Student: What surface of the target does this minibinder cover? The target is a bacterial TIGR02646 family protein.

Target sequence: MSEIRKFRTAHPKRTCTKLYENYSQYKDYLAADFNGRCGYTDCPDYFFGGKRTFHIDHFKPKVHFKELENNYANLVYSCSYVNIKKSKSTVEILDPCEIDFNEHFYRDEYGNIIPYPTSNVACEMSRIMGLQLSRYGIVWMLENLEKLKQAVYEFCEGGNEFADCDQDALILHAKLCNAYDQYMRYLRLEL

Starting binder, 63 residues: SPIPNPEFFEIILNRLAEFIDEPDEQAVNIIELFVKMAEKYRGAMGEKSKETLDRLKKRVEER

The predicted pose of the binder on its target:
């Protein structure tokens, strides 16, 4: 069977039991419960200016569900682009804390978020939230390249000096750095 | 050079597996360089890592 690239490796889970009157007081708890990642795109917040720039999304919009405005169970940690596009829509969407997104989305060879065609709700989410934007695949690639670069660098540092390191490992590290620089340029052009 | 920690190969192989079935040109270049390096340390790998390394080699050779 061909291997399908999973949408994400870590499922967000709402664990906060505190009761606040204002939803904005939950931001630190949401950041922790969502592992610093957007609930809808799985992008880490550090690519988008960190926790200060990420939004608290109302899963069911507060304009239409006023009674849920400050309910922690209705809150999602999200990047600003998704939050702006979703905004006040009443289209049914998947709750990232209740539904395993790997059953509804996968990633193509560029890391782009692709809805399974058999999931009507995932297809609609992709359309209304703009999940098809190449920025989300670029960020996925950058995060993977960061991990690869670090692992190879630590292997190189396992020697005493760079001059004593495995020469193919040094070349590999340089190529990973170049690929990272290329994807940073792609991100800049996309944004 | 010292024999690498076995976890090093597992970490790299797991990440490269994200690209193995539909690799783009950059992924192919990265996999080729990794395979070249990793072959020098095959004796330090577990069987699962050797199998994944052989899959990467075959995939790259078929391009």
């Amino acid at each position: 069977m061909s291997e399908i690239r999973k949408f994400r490796t870590a499922h967000p889970k709402r664990t906060c039991t505190k009761l606040y009157e204002n939803y904005s007081q939950y931001k630190d708890y949401l950041a922790a419960d969502f592992n610093g990642r957007c609930g809808y795109t799985d992008c880490p917040d550090y690519f988008f200016g960190g926790k200060r720039t990420f939004h608290i999304d109302h899963f069911k919009p507060k304009v239409h569900f006023k009674e849920l405005e400050n309910n922690y169970a209705n809150l999602v940690y999200s990047c600003s682009y998704v939050n702006i596009k979703k905004s006040k829509s009443t289209v049914e969407i998947l709750d990232p804390c209740e539904i395993d997104f790997n059953e509804h989305f996968y990633r193509d060879e560029y890391g782009n978020i692709i809805p399974y065609p058999t999931s009507n709700v995932a297809c609609e989410m992709s359309r209304i939230m703009g999940l098809q934007l190449s920025r989300y695949g670029i960020v996925w690639m950058l995060e993977n390249l960061e991990k690869l670069k670090q692992a190879v660098y630590e292997f190189c540092e396992g020697g005493n000096e760079f001059a004593d390191c495995d020469q193919d490992a040094l070349i590999l590290h340089a190529k990973l750095c170049n690929a990272y620089d290329q994807y940073m340029r792609y991100l800049r052009l996309e944004l | 050079s010292p024999i690498p920690n076995p976890e090093f190969f597992e970490i790299i192989l797991n990440r490269l597996a994200e690209f193995i079935d539909e690799p783009d040109e950059q992924a192919v270049n990265i996999i080729e360089l990794f395979v070249k390096m990793a072959e020098k340390y095959r004796g330090a790998m577990g069987e699962k890592s050797k199998e994944t390394l052989d899959r990467l080699k075959k995939r790259v050779e078929e391009r």

Tutor: Two binder helices lie across a largely nonpolar, helical face that includes the target's Trp140, Met141, Leu148, Ala151, Phe155 and Leu172. Around it are the target's charged Arg5, Glu109, Lys147, Asp166 and Asp168. Every structure and outcome here is computed, and none is measured.

Student: What happens with R15T and F19L in the binder's first helix?

Tutor: The prediction is about unchanged, so the start remains the current lead. Thr15 trades arginine's closeness to the target's like-charged Lys147 for contact with its Asn144. Leu19, like phenylalanine, rests against target Trp140 and Met141, while binder Glu18 and Asp21 lose contacts nearby.

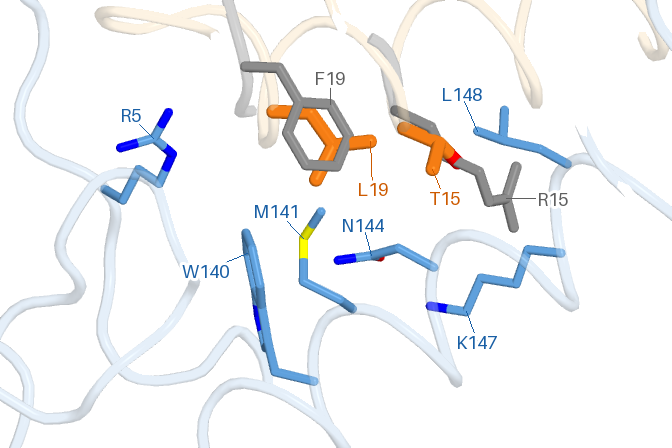
R15T and F19L, with old side chains gray, new ones orange, and target residues including Trp140, Asn144 and Lys147 blue. Only one of the repeated predictions is pictured each time, with dashes for its possible hydrogen bonds; the description keeps to bonds found in a majority of the models.

Student: And F19Y with D21E?

Tutor: That mutant is a predicted loss. Binder Phe19 lay against target Trp140 and Met141, and Asp21, in the loop between the helices, hydrogen-bonded to the backbone of target Glu3. The mutant cannot be placed reliably, so its contacts offer no explanation, and neither substitution can be blamed alone.

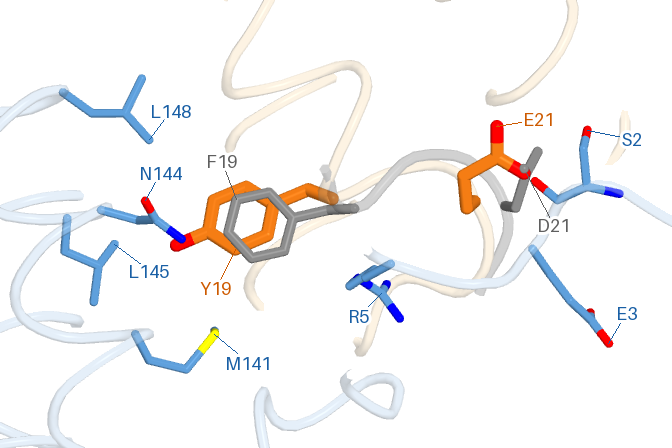
F19Y and D21E, with target Glu3, Arg5, Met141 and Leu148.

Student: What about D24M in that loop?

Tutor: It comes out about level. Asp24 only grazes target Tyr110 and Tyr183, whereas methionine settles against the target's Tyr110 and Met141. The added contact brings no predicted benefit, and aspartate stays.

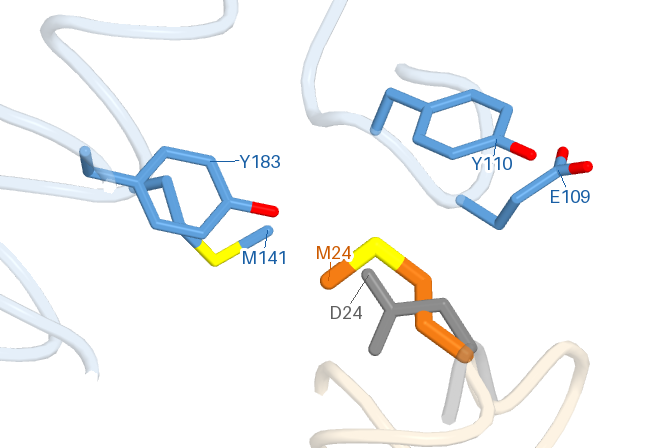
D24M, with target Tyr110, Met141 and Tyr183.

Student: How does Y41R fare in the second helix?

Tutor: A loss is predicted. Tyr41 leans on target Phe155 and hydrogen-bonds to target Asp166. Arginine might seem a natural partner for that aspartate, but no dependable binding arrangement emerges. The aromatic ring may matter, though that is an inference.

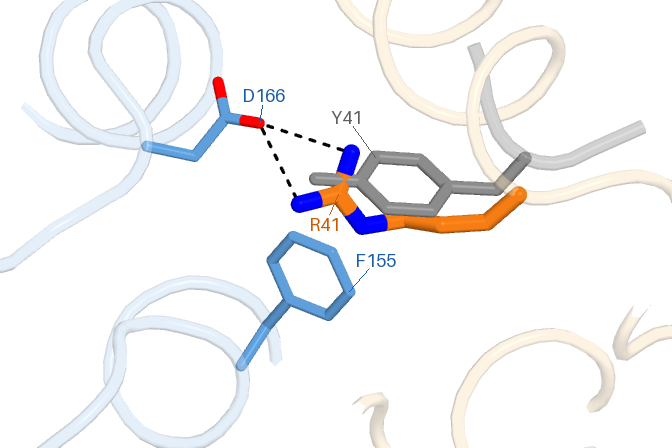
Y41R, with target Phe155 and Asp166.

Student: And P4R, near the binder's amino terminus?

Tutor: It makes little difference, so the start is still the current lead. Proline touches target Phe155, while arginine finds no lasting partner, suggesting that this contact is dispensable.

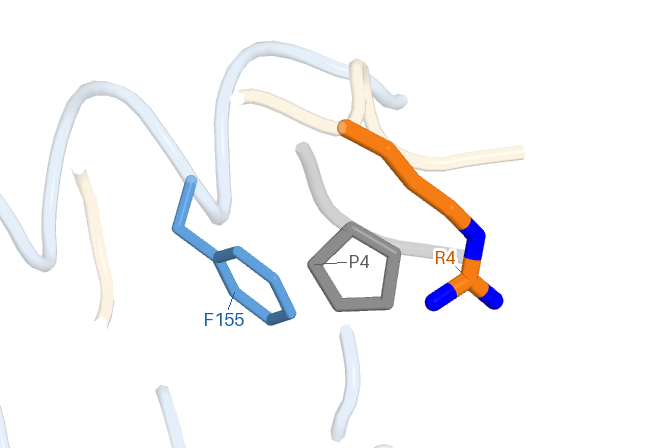
P4R, with target Phe155.

Student: What do E22V and N29D do together?

Tutor: They give a predicted gain and become part of the current lead. Loop residue Glu22 formed a salt bridge with target Arg5 but sat near the target's like-charged Glu109. Valine instead meets target Met141, and binder Pro23 now rests against that glutamate. In the second helix, Asn29 had no stable partner, and Asp29 only brushes target Lys175. Exchanging repulsion for nonpolar contact plausibly helps, but neither substitution is tested alone.

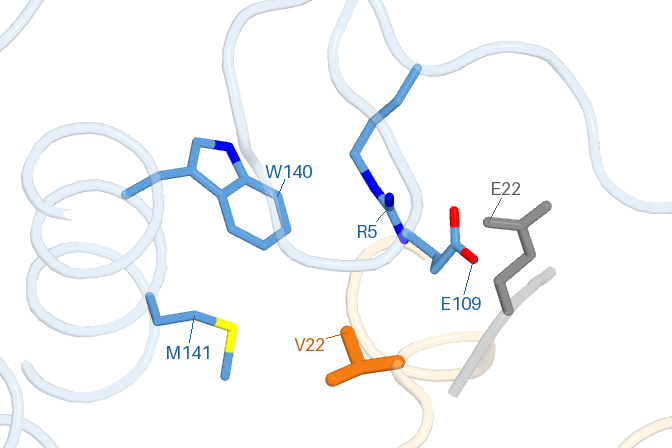
E22V, with the old binder overlaid on the new pose, beside target Arg5, Glu109 and Met141.

Student: What does R15T alone do on this background?

Tutor: It brings a predicted gain and is carried forward. Threonine keeps the contact with target Leu148, adds target Asn144, and removes a positive charge beside target Lys147. Relief of repulsion is a reasonable inference. Since it made no difference when paired with F19L in the starting binder, the benefit seems to depend on its surroundings.

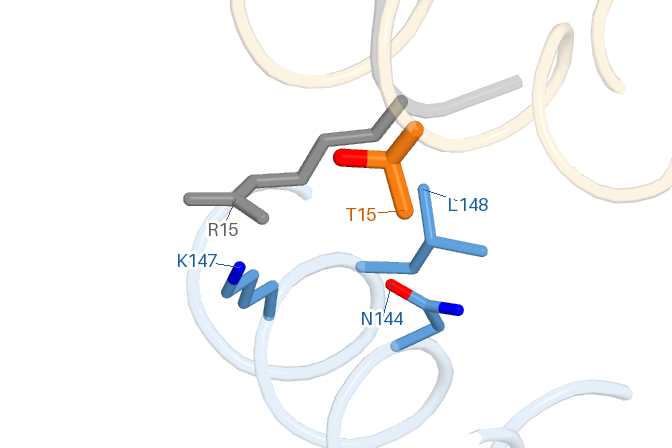
R15T, with target Asn144, Lys147 and Leu148.

Student: And adding F19L to that?

Tutor: Neither gain nor loss is predicted, so Phe19 stays. Leucine retains the target's Trp140, Met141 and Asn144 but no longer reaches its Leu148. This patch apparently accepts a nonpolar side chain without a ring.

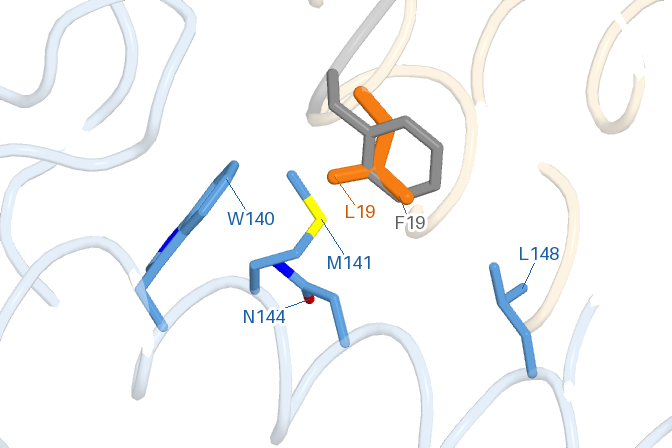
F19L, with target Trp140, Met141, Asn144 and Leu148.

Student: What about I12Y in the first helix?

Tutor: The predicted loss is large. Isoleucine sits against target Leu148 and Ala151, and tyrosine keeps both while adding target Val152. The contacts alone do not explain the loss. Perhaps the bulky, rigid ring fits poorly between the binder and target helices.

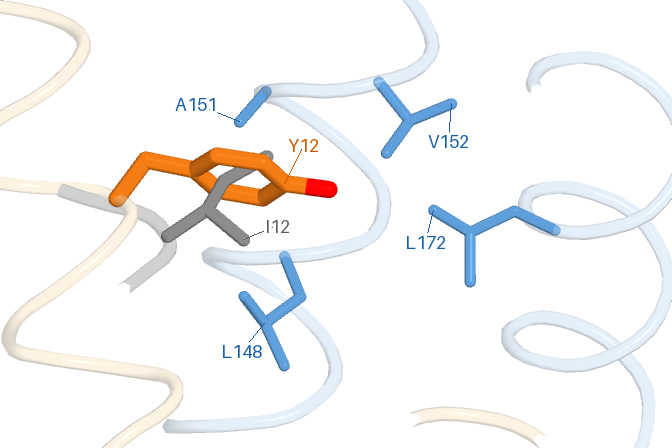
I12Y, with target Leu148, Ala151 and Val152.

Student: How about I12Q with D21P?

Tutor: This mutant roughly ties the current lead and is not kept. Gln12 preserves isoleucine's contacts, hinting that tyrosine's problem is shape more than polarity. Pro21 gives up aspartate's salt bridge to target Arg5 and meets the target's Asn144, Leu145 and Leu148. The binder also shifts, taking its Thr15 and Leu16 off target Leu148, which makes the individual effects hard to read.

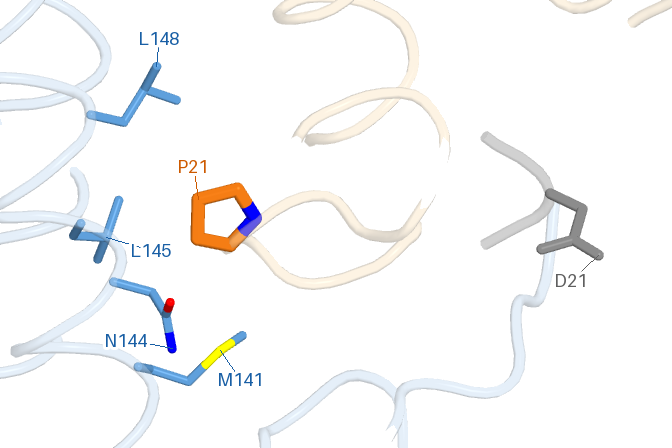
D21P, with the old binder overlaid on the new pose, beside target Asn144, Leu145 and Leu148.

Student: What happens with F8A?

Tutor: A large predicted gain makes this the current lead. Phe8, early in the first helix, covered target Ala151, Val152 and Phe155, whereas alanine touches target Glu154 and Phe155. Binder Asn5 now hydrogen-bonds to the backbone of target Glu154, and both Asn5 and binder Phe9 reach target Phe155. Although some contacts elsewhere disappear, removing the ring seems to let its neighbours settle closer.

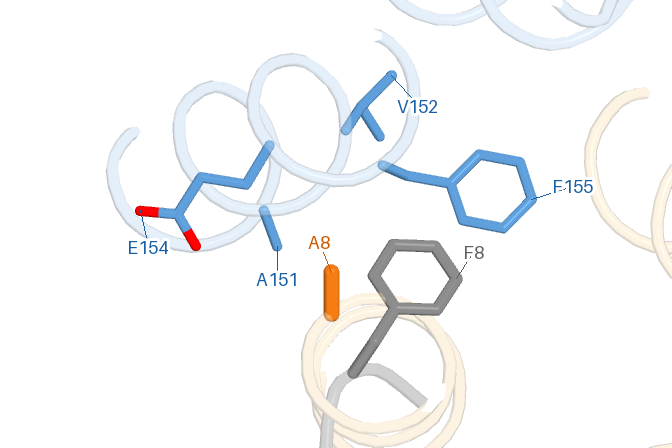
F8A, with target Ala151, Val152, Glu154 and Phe155.

Student: And F19L combined with A27I?

Tutor: Together they yield a predicted gain, and both are carried forward. Leu19 again holds the target's Trp140, Met141 and Asn144 while releasing its Leu148. In the second helix, Ile27 rests on target Met141, which alanine scarcely reached, and binder Val22 gains contact with target Trp140 and Met141. Fuller nonpolar coverage may be the reason. F19L was neutral on an earlier lead, but A27I is not isolated, so the credit belongs to the pair.

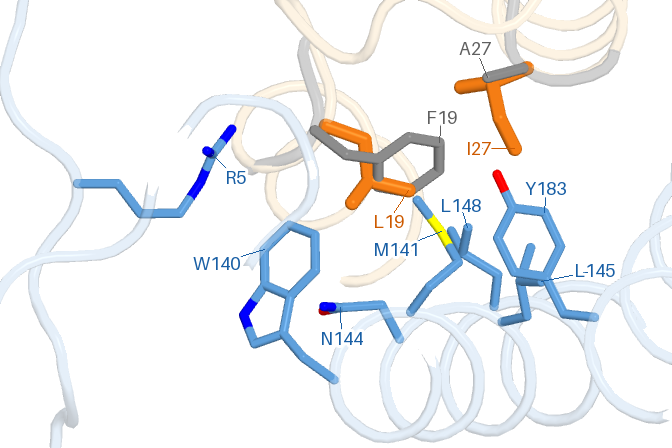
F19L and A27I, with target Trp140, Met141, Asn144 and Leu148.

Student: What does K40T do?

Tutor: The prediction hardly moves, and lysine stays. From the second helix, Lys40 forms salt bridges with target Asp166 and Asp168, while threonine makes no persistent contact. Those bridges may contribute little, as is common where water competes for the charges.

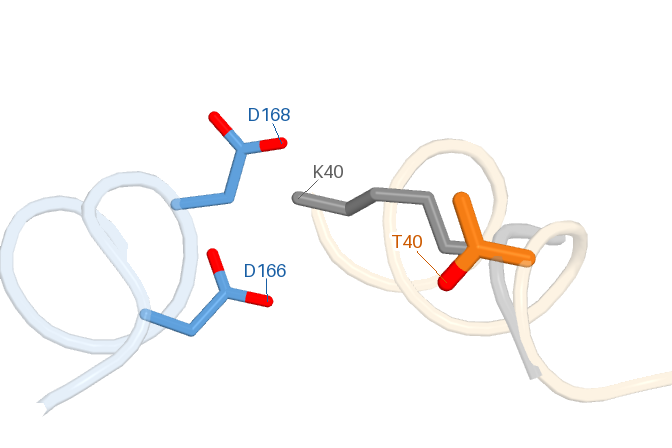
K40T, with target Asp166 and Asp168.

Student: And D21P by itself?

Tutor: It is about even with the current lead, which keeps Asp21. Proline maintains contact with target Glu109 but loses the salt bridge to target Arg5, so that charge pair also looks optional.

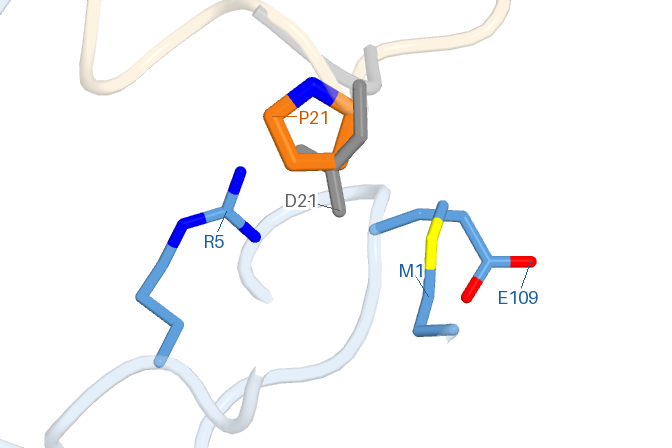
D21P, with target Met1, Arg5 and Glu109.

Student: What about V28L with L33T, both in the second helix?

Tutor: No real change is predicted, and neither is kept. Binder position 28 has no consistent target contact with either side chain. Leu33 spans target Asp168, Ile171, Leu172 and Lys175. Threonine keeps target Leu172 and hydrogen-bonds to target Lys175, which also gains a salt bridge from binder Asp29. These polar contacts may offset the lost packing.

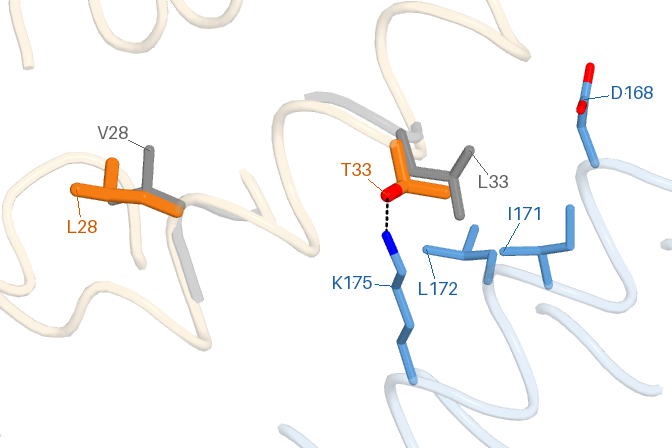
V28L and L33T, with target Asp168, Ile171, Leu172 and Lys175.

Student: Which design ranks best overall?

Tutor: The one carrying F8A, R15T, F19L, E22V, A27I and N29D. It shows a large predicted gain over the start, with a confidently modelled interface.

Its sequence: SPIPNPEAFEIILNTLAELIDVPDEQIVDIIELFVKMAEKYRGAMGEKSKETLDRLKKRVEER

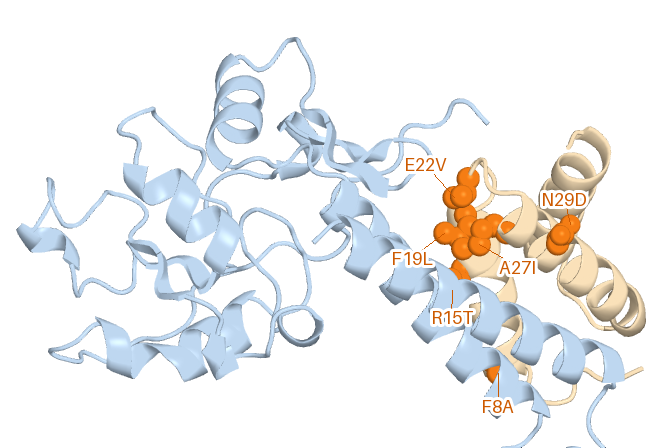
The final complex, with the target pale blue, the binder pale orange, and side chains that differ from the start as orange spheres.

Student: So what does this target want from a binder?

Tutor: The predictions favor nonpolar coverage with side chains sized to fit. Binder Leu19, Val22 and Ile27 gather around target Met141, and binder Ile12 sits on target Leu148 and Ala151. Binder Ile30, Leu33 and Phe34 cover target Leu172, although threonine appears tolerated at 33. Around target Phe155, the predictions favor a small residue at binder position 8, with Phe9, Met37 and Tyr41 supplying contact. At binder position 15, they lean toward a short, uncharged side chain.

They argue against bulky rings at binder positions 8 and 12, against arginine at 41, and against combining Tyr19 with Glu21. Like charges beside target Lys147 and Glu109 are probably best avoided, while the salt bridges from binder positions 21 and 40 appear to add little to predicted binding.